Fitting a minibinder to a Rubrobacter ferredoxin domain

The surface our binder covers is a patch of strands bearing hydrophobic and aromatic side chains, bordered by the N-terminal stretch, a glycine-rich loop and a loop near the C-terminus. It belongs to a (2Fe-2S) ferredoxin domain-containing protein from Rubrobacter. Every structure and binding effect here comes from computation, with nothing measured.

Here is the target: MKVRPYDAHVLLCGGGDCKKRGSKEVRKVLKAELRAAGLNRDVRVDSVDCLGFCKHGPNAVVYGPNGHGGTWYLGLDEGKVPEVVSAHLKEGRPAGHLAAEYRPRKGAS

And here is the starting binder, a helical protein of 67 residues: SMIEEIKEALKELAKEGYDTSSYEREMNLLIQRPDKQQIVVFLKAVQKHLGLSEEEIKELKKEFGLN

Predicted structure:
Amino acid sequence: MKVRPYDAHVLLCGGGDCKKRGSKEVRKVLKAELRAAGLNRDVRVDSVDCLGFCKHGPNAVVYGPNGHGGTWYLGLDEGKVPEVVSAHLKEGRPAGHLAAEYRPRKGAS
Amino acid sequence: SMIEEIKEALKELAKEGYDTSSYEREMNLLIQRPDKQQIVVFLKAVQKHLGLSEEEIKELKKEFGLN
């Protein structure tokens, strides 16, 4: 396997419902913010068809940096992206008030 | 196993100074508490990052208990 190492990986939904909700604009802002922060070579961004929450979209999952597992951001828009980049991807701390809306809490647990 | 091969590949990337611990943590969590949608998304990320073949992804799905 030939692999280019990255410090973090962002999967952004690009399926039909997410496109209707502005996922292309979210992706554009995301890449621009990463470039402005000097992270465009350290953070990989991929579009995928569906993350499973298209009615809440646009959605993203971020793996890393600093050992953070998959962090889910539901309902992203162009205004939220700069904060995700600066807090999560630059400073290495998930943007907690934007993150974790995906919590598989079922029933009374 | 394919999971062990991926763990070794991630360790090699980490030796080059890149932080791969997020994939390792997520993989371990999904082994302990599988969630179909989270596994599917995680495998898409790993496939793109490591350049895995469709056959390798099929094997991973079986190892995670997906059919």

Each round alters the best design so far, which we call the parent.

We begin with D19->R/A45->M. The binder's loop residue D19 hydrogen-bonds to the backbone of target N66 and G67, while A45, in helix 3, rests against target L11 and Y63. The result is predicted to be a looser binder than the parent. No reliable pose emerges, so we can only infer that the charge reversal, the added bulk or both are unwelcome.

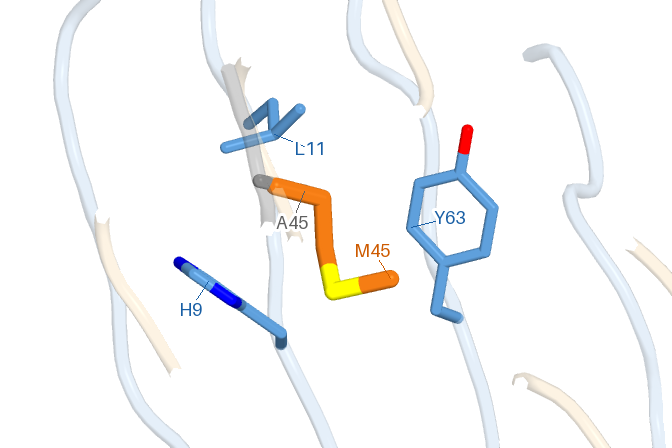
A45->M beside target H9, L11 and Y63, with the old side chain gray, the new one orange and target residues blue, as in all close-ups. The close-ups each come from a single predicted structure, whose polar contacts are dashed; some don't hold up in repeat predictions, and the text doesn't count them.

Next comes E26->L/H49->M. In helix 2, E26 lies against target Y63 and hydrogen-bonds to the G70 backbone; in helix 3, H49 bonds to the target's R4 backbone and touches Y6. This variant is predicted to bind less tightly than the parent. Its placement is uncertain, but neither new side chain can make those hydrogen bonds, which may matter.

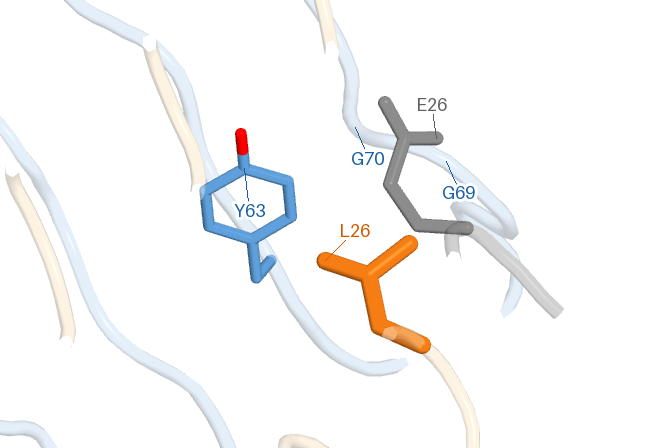
E26->L with target Y63, G69 and G70.

Now take Y18->K/F42->L. The binder's loop residue Y18 touches target P5, and F42, in helix 3, meets target Y63 through packing and a backbone hydrogen bond. Following these changes, computed binding is essentially unchanged. The lysine touches target P5 and Y6 and forms salt bridges with D7 and D42, while binder S21 loses its hydrogen bond. Leucine keeps both contacts with Y63, suggesting that position 42 needs no ring.

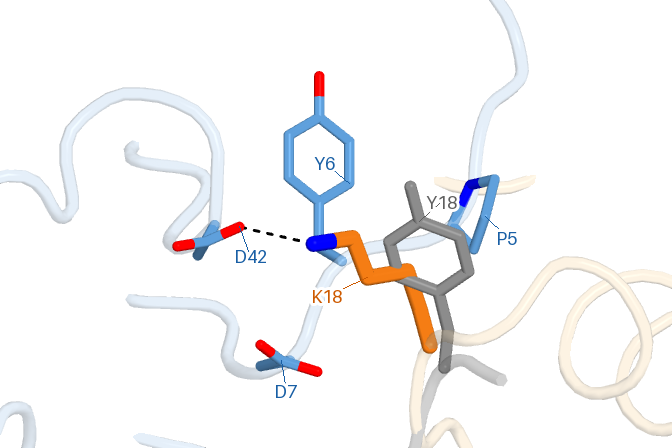
Y18->K with target P5, Y6, D7 and D42.

In A9->L/S21->V, the helix 1 alanine only grazes target M1, and the helix 2 serine bonds to the target's G67 backbone. The binder bearing this pair is expected to engage about as tightly as the parent. Leucine reaches M1, valine leans on G67, and binder R25 picks up a bond to the G67 backbone, perhaps compensating for the serine.

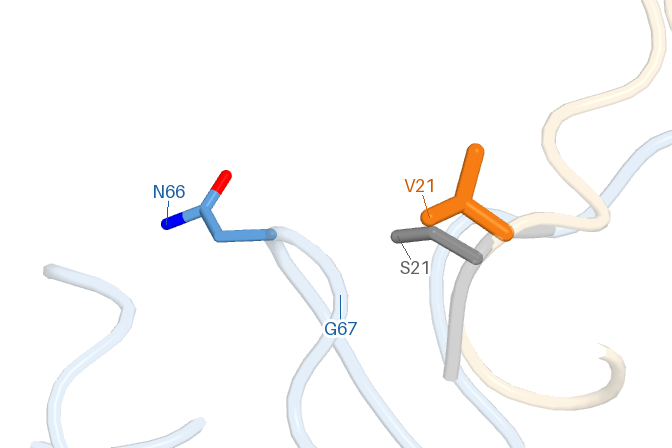
S21->V with target N66 and G67.

Let's talk about S21->H/A45->Y, which puts rings in place of the serine at target G67 and the alanine at target L11 and Y63. It hurts predicted binding badly, leaving no trustworthy pose. Since position 21 accepts valine, I suspect crowding at 45, though the histidine may contribute.

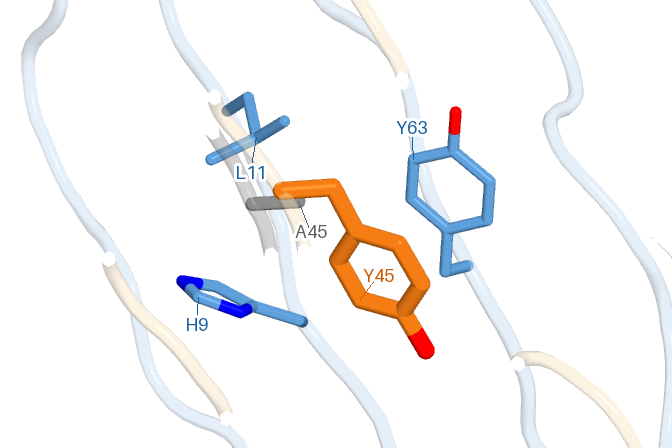
A45->Y with target H9, L11 and Y63.

The pair under evaluation now is A45->N/H49->W, replacing that same alanine and the histidine beside target R4 and Y6. We get a far looser binder than the parent, by prediction, with no settled placement. Asparagine brings a polar group to a greasy spot, and tryptophan needs much more room than histidine; either could be responsible.

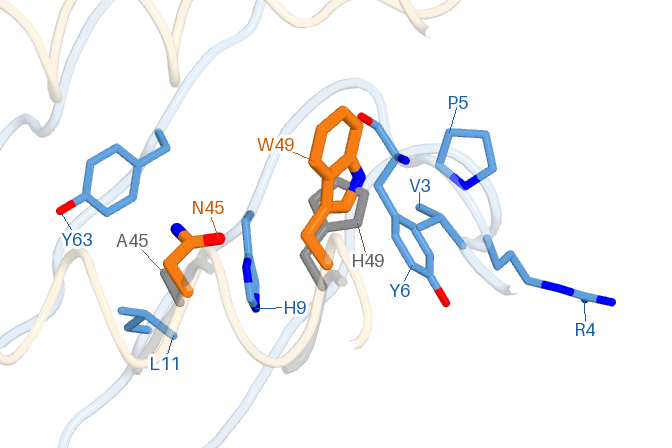
H49->W and A45->N with target V3, R4, Y6, H9, L11 and Y63.

With Y23->D/L50->F, we change a helix 2 tyrosine that bonds to target H9 and lies against H9 and Y63, along with a helix 3 leucine touching target V3. This variant is modelled as binding much less tightly, and it cannot be docked with confidence. Aspartate lacks tyrosine's reach and broad face, a plausible cost, although the phenylalanine may also fit poorly.

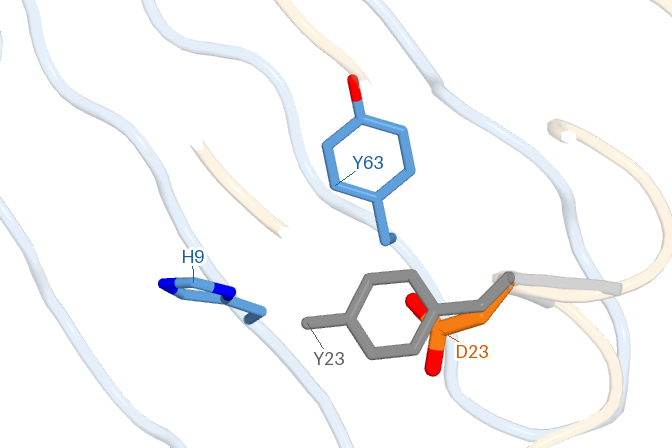
Y23->D laid onto the parent's pose, with target H9 and Y63.

We turn to Q37->H/Q38->R in helix 3. Q37 bonds to the target's L51 backbone and touches L51 and G52, while Q38 touches target Y102. After the swap, the complex shows about the same predicted binding. Histidine keeps the old contacts and adds target F53, W72 and Y102, and arginine bonds to the Y102 backbone. Binder F42, however, loses its backbone bond to target Y63, so the gains may be offset.

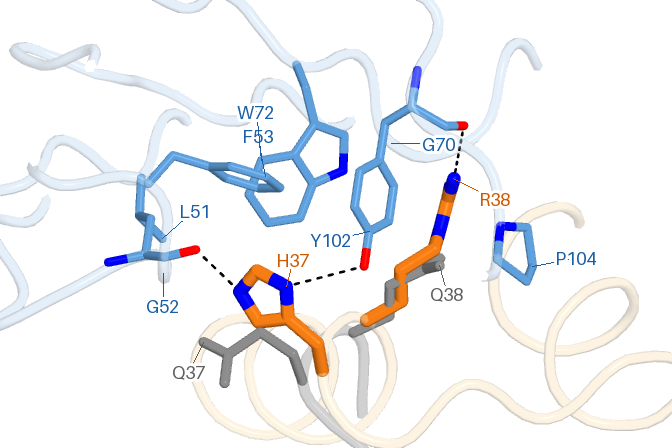
Q37->H and Q38->R with target L51, G52, F53, W72 and Y102.

Consider L13->A/H49->P. L13, in helix 1, sits against target V3 and P5, and H49 still contacts target R4 and Y6. The binder carrying both changes is predicted to engage far more tightly, and it becomes the parent.

A13 now touches target M1. P49 rests on target V3, and its backbone hydrogen-bonds with that of K2. Binder Y18 gains contacts with target M1 and R4 and a bond to the V3 backbone, while binder K48 lets go of target R44 and D46. The smaller side chains probably let the target's N-terminus settle differently, though we cannot divide the credit between them.

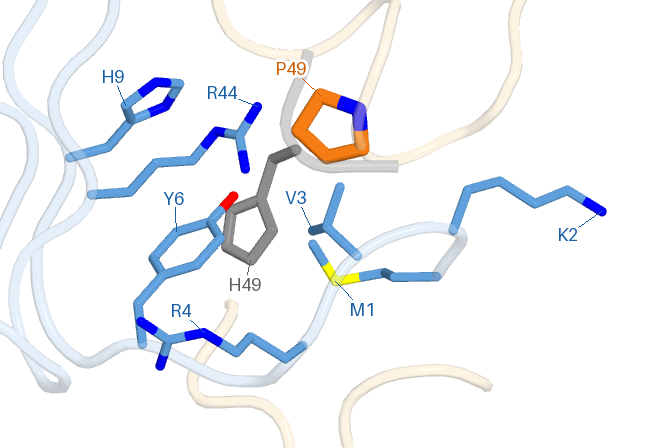
H49->P with target M1, K2, V3, R4 and Y6.

Let's look at Y18->I/S22->T. Y18 now holds the target's N-terminal stretch, and S22, in helix 2, touches target Y63 and G67 and bonds to the backbones of G64, G67 and H68. These changes do large damage to predicted binding. Isoleucine touches only target Y6. Threonine stays against the loop but keeps only the bond to H68, and several helix 3 contacts slip. Its extra methyl may disturb a close fit, with the loss of tyrosine possibly adding to the harm.

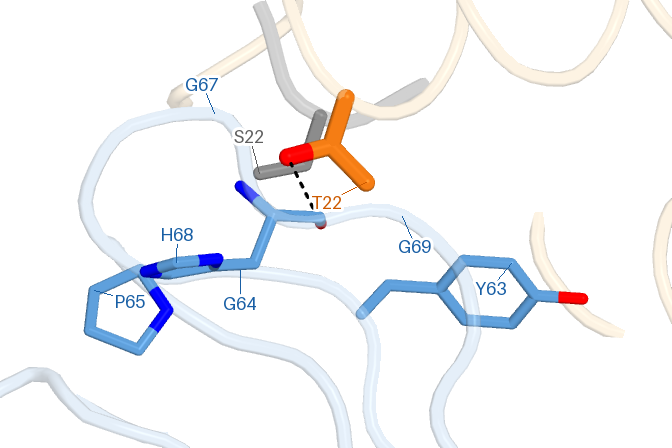
S22->T with target Y63, G64, G67 and H68.

It is Y18->L/G51->E that we evaluate next, changing the same tyrosine and a binder loop glycine that just brushes target K2. The result is predicted to bind about as tightly as the parent. Leucine touches target P5 and Y6, and glutamate finds no lasting partner. Binder A13 and P49 lose their contacts with target M1 and K2, so that particular arrangement seems dispensable. This also turns suspicion toward the threonine of the previous round, although leucine and isoleucine need not behave alike.

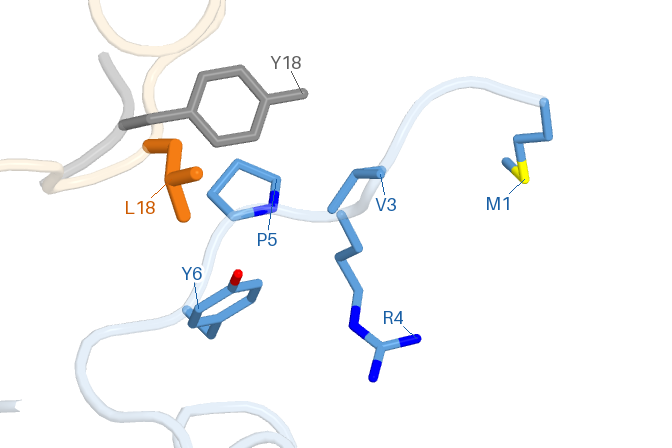
Y18->L with target M1, V3, R4, P5 and Y6.

Our next entry is D19->N/V41->T. In the current parent, D19 sits near the like charge of target D7, and V41, in helix 3, lies against target L51, V61 and W72. This variant is predicted to bind more tightly, and we carry both changes forward. Asparagine only skims target Y6 and D7, but it removes the negative charge, which plausibly relieves repulsion. Threonine, shaped like valine, keeps the same neighbours, and binder K44 gains a bond to the target's C50 backbone. Neither change is tested alone.

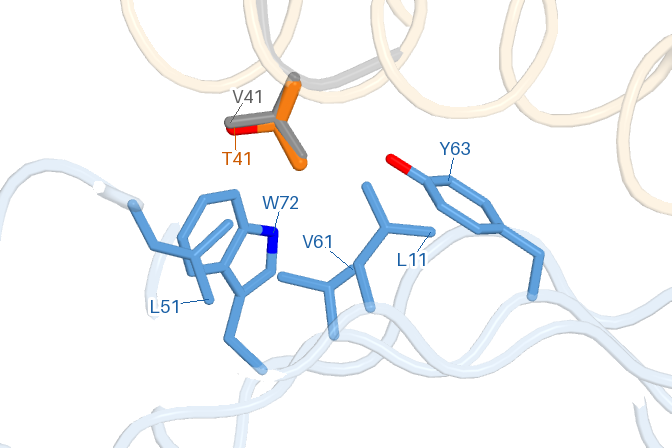
V41->T with target L11, L51, V61, Y63 and W72.

Back in helix 2, we have R25->F/L29->Q. The arginine hardly reaches target G67, H68 and G69, and the leucine touches target R103. With these changes, computed binding stays about level. Phenylalanine lies on G69, but glutamine makes no steady contact, and binder Q38 loses its hold on R103. A gain at one loop may be cancelling a loss at the other.

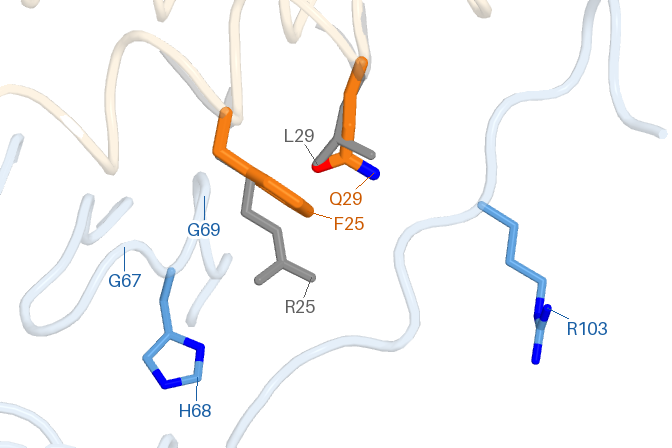
R25->F and L29->Q with target G67, H68, G69 and R103.

Then there is K44->R/K48->I in helix 3. Binder K44 forms a salt bridge with target D49 and bonds to the C50 backbone, while binder K48 sits near the like charge of target R44. The binder bearing them is expected to engage less tightly than the parent. Isoleucine touches target V3 and R44, but the new arginine finds no stable partner, and binder S22 loses its contacts with target G67. Those losses apparently outweigh any relief from repulsion.

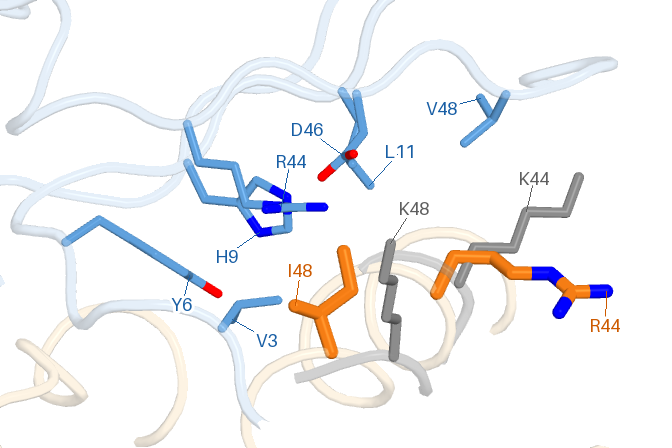
K48->I and K44->R with target V3, R44, D46 and V48.

Let's discuss R25->F/V46->I. R25 is still at the fringe of the glycine-rich loop, and V46, in helix 3, has no steady contact with the target. The pair helps predicted binding and gives us a new parent. Phenylalanine again lies on target G69, where the absence of a side chain leaves backbone open to a flat ring. Isoleucine stays clear of the target, and binder Q38 loses its bond to target R103. The different result from the earlier R25->F round could reflect keeping L29, or better internal packing by I46; the contacts don't decide it.

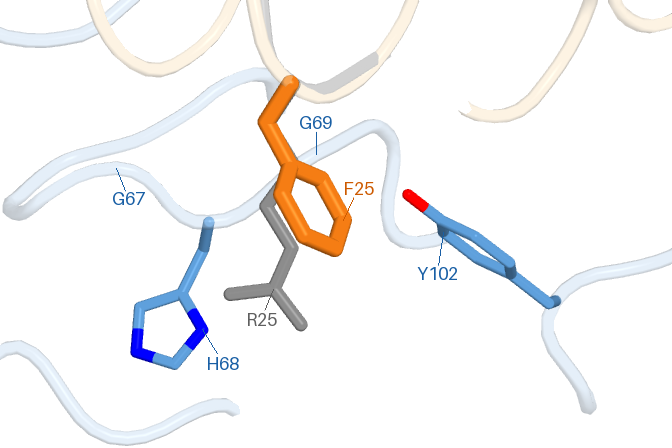
R25->F with target G67, H68, G69 and Y102.

Now we evaluate Y18->E/F25->W. Y18 touches target M1 and P5 and bonds to the V3 backbone, and F25 covers target G69. The outcome is a far looser binder than the parent, according to the model. Glutamate contacts target V3, R4 and P5, but binder A13 and P49 lose their N-terminal contacts, and tryptophan only brushes target G67 and G69. Since lysine and leucine are tolerated at 18, negative charge near target D7 is one suspect; the oversized ring is another.

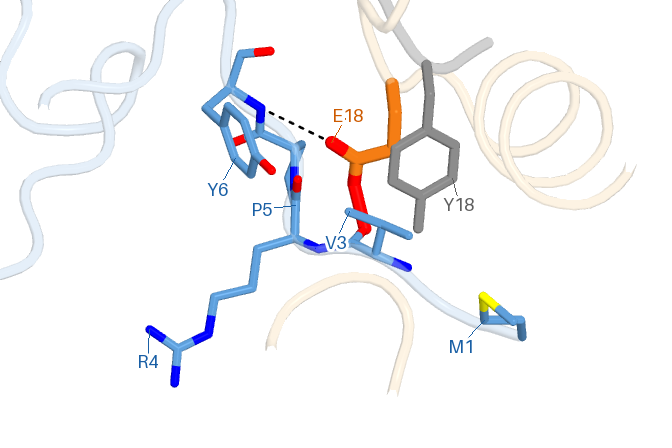
Y18->E with target M1, V3, R4, P5 and Y6.

Next is Q37->A/A45->L. Q37 bonds to the target's L51 backbone and touches L51 and W72, while A45 remains against target L11 and Y63. This variant is computed to bind much less tightly, with no convincing pose. Alanine cannot make the side-chain hydrogen bond that glutamine and histidine both offer, and leucine probably crowds position 45.

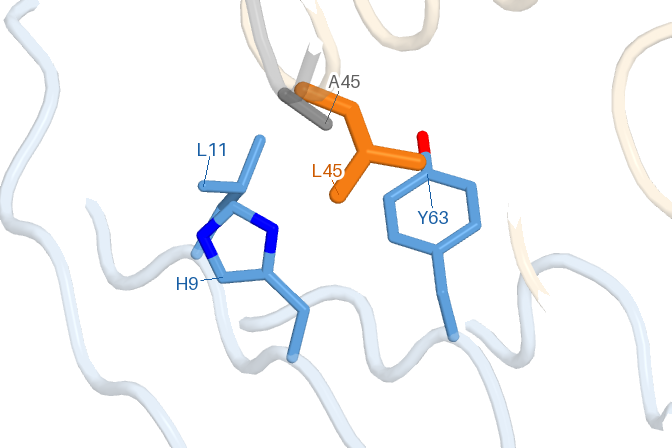
A45->L laid onto the parent's pose, with target H9, L11 and Y63.

In F25->M/A45->F, we replace the ring on target G69 and the alanine facing target L11 and Y63. Following these changes, predicted binding is severely impaired, and the binder has no dependable placement. Methionine may contribute, but every enlargement at 45 has come with a loss, whatever its partner, which points to a lack of room.

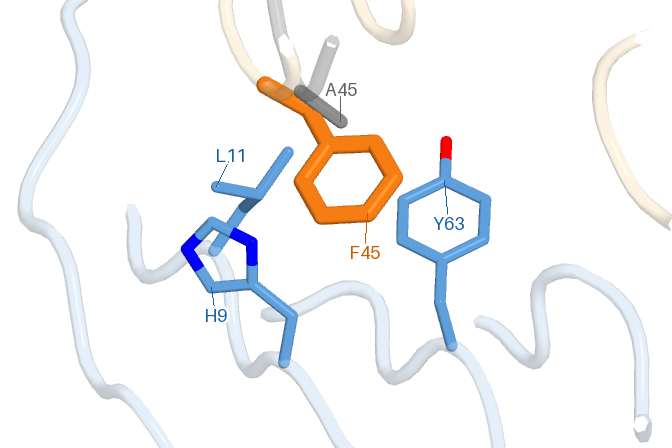
A45->F with target H9, L11 and Y63.

Now consider F25->Y/L29->Y, where F25 lies on target G69 and L29 currently touches target Y102. The binder bearing these tyrosines is predicted to engage about as tightly as the parent. Y25 stays on G69, Y29 meets target R103, and binder S21 bonds to the target's G67 backbone. Both positions seem to have room for tyrosine, with no evident net benefit.

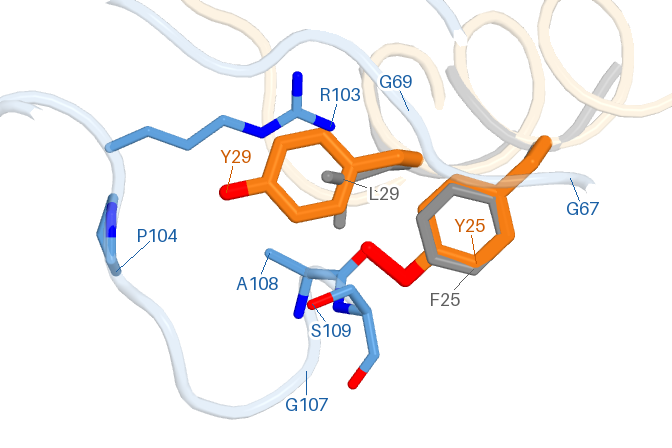
F25->Y and L29->Y with target G67, G69, R103 and P104.

The best design overall therefore carries L13->A/D19->N/R25->F/V41->T/V46->I/H49->P. It has a confidently modelled interface and is predicted to bind far better than the start.

Here is its sequence: SMIEEIKEALKEAAKEGYNTSSYEFEMNLLIQRPDKQQIVTFLKAIQKPLGLSEEEIKELKKEFGLN

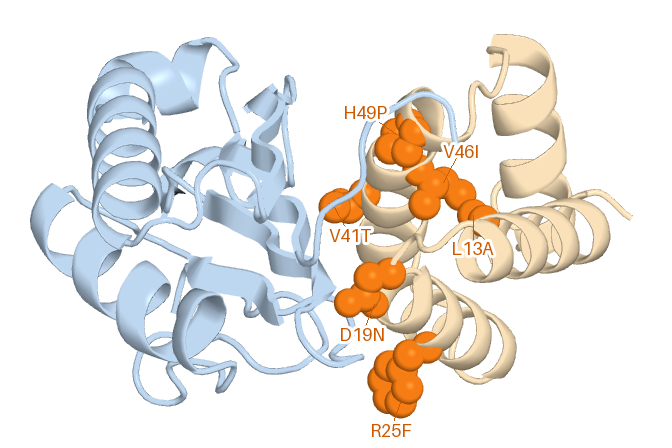
The whole final complex, with the target pale blue, the binder pale orange and side chains that differ from the start as orange spheres.

So what does this target want? Remembering that every change comes in a pair, the predictions favor a close fit over the strands: alanine at binder position 45 against target L11 and Y63, a compact threonine or valine at 41, and phenylalanine or leucine at 42. Around that centre, they favor keeping well-placed polar groups: binder S22 and E26 for the glycine-rich loop, Y23 for target H9, glutamine or histidine at 37 for target L51, and K44 for the target's C50 backbone.

At the edges, they favor alanine at binder 13 together with proline at 49 for the target's N-terminus, neutral asparagine at 19, and phenylalanine or tyrosine at 25 over target G69, alongside isoleucine at 46 and leucine or tyrosine at 29. They argue against anything larger than alanine at 45 and, more tentatively, against branching at 22, tryptophan at 25 or 49, and negative charge near target D7.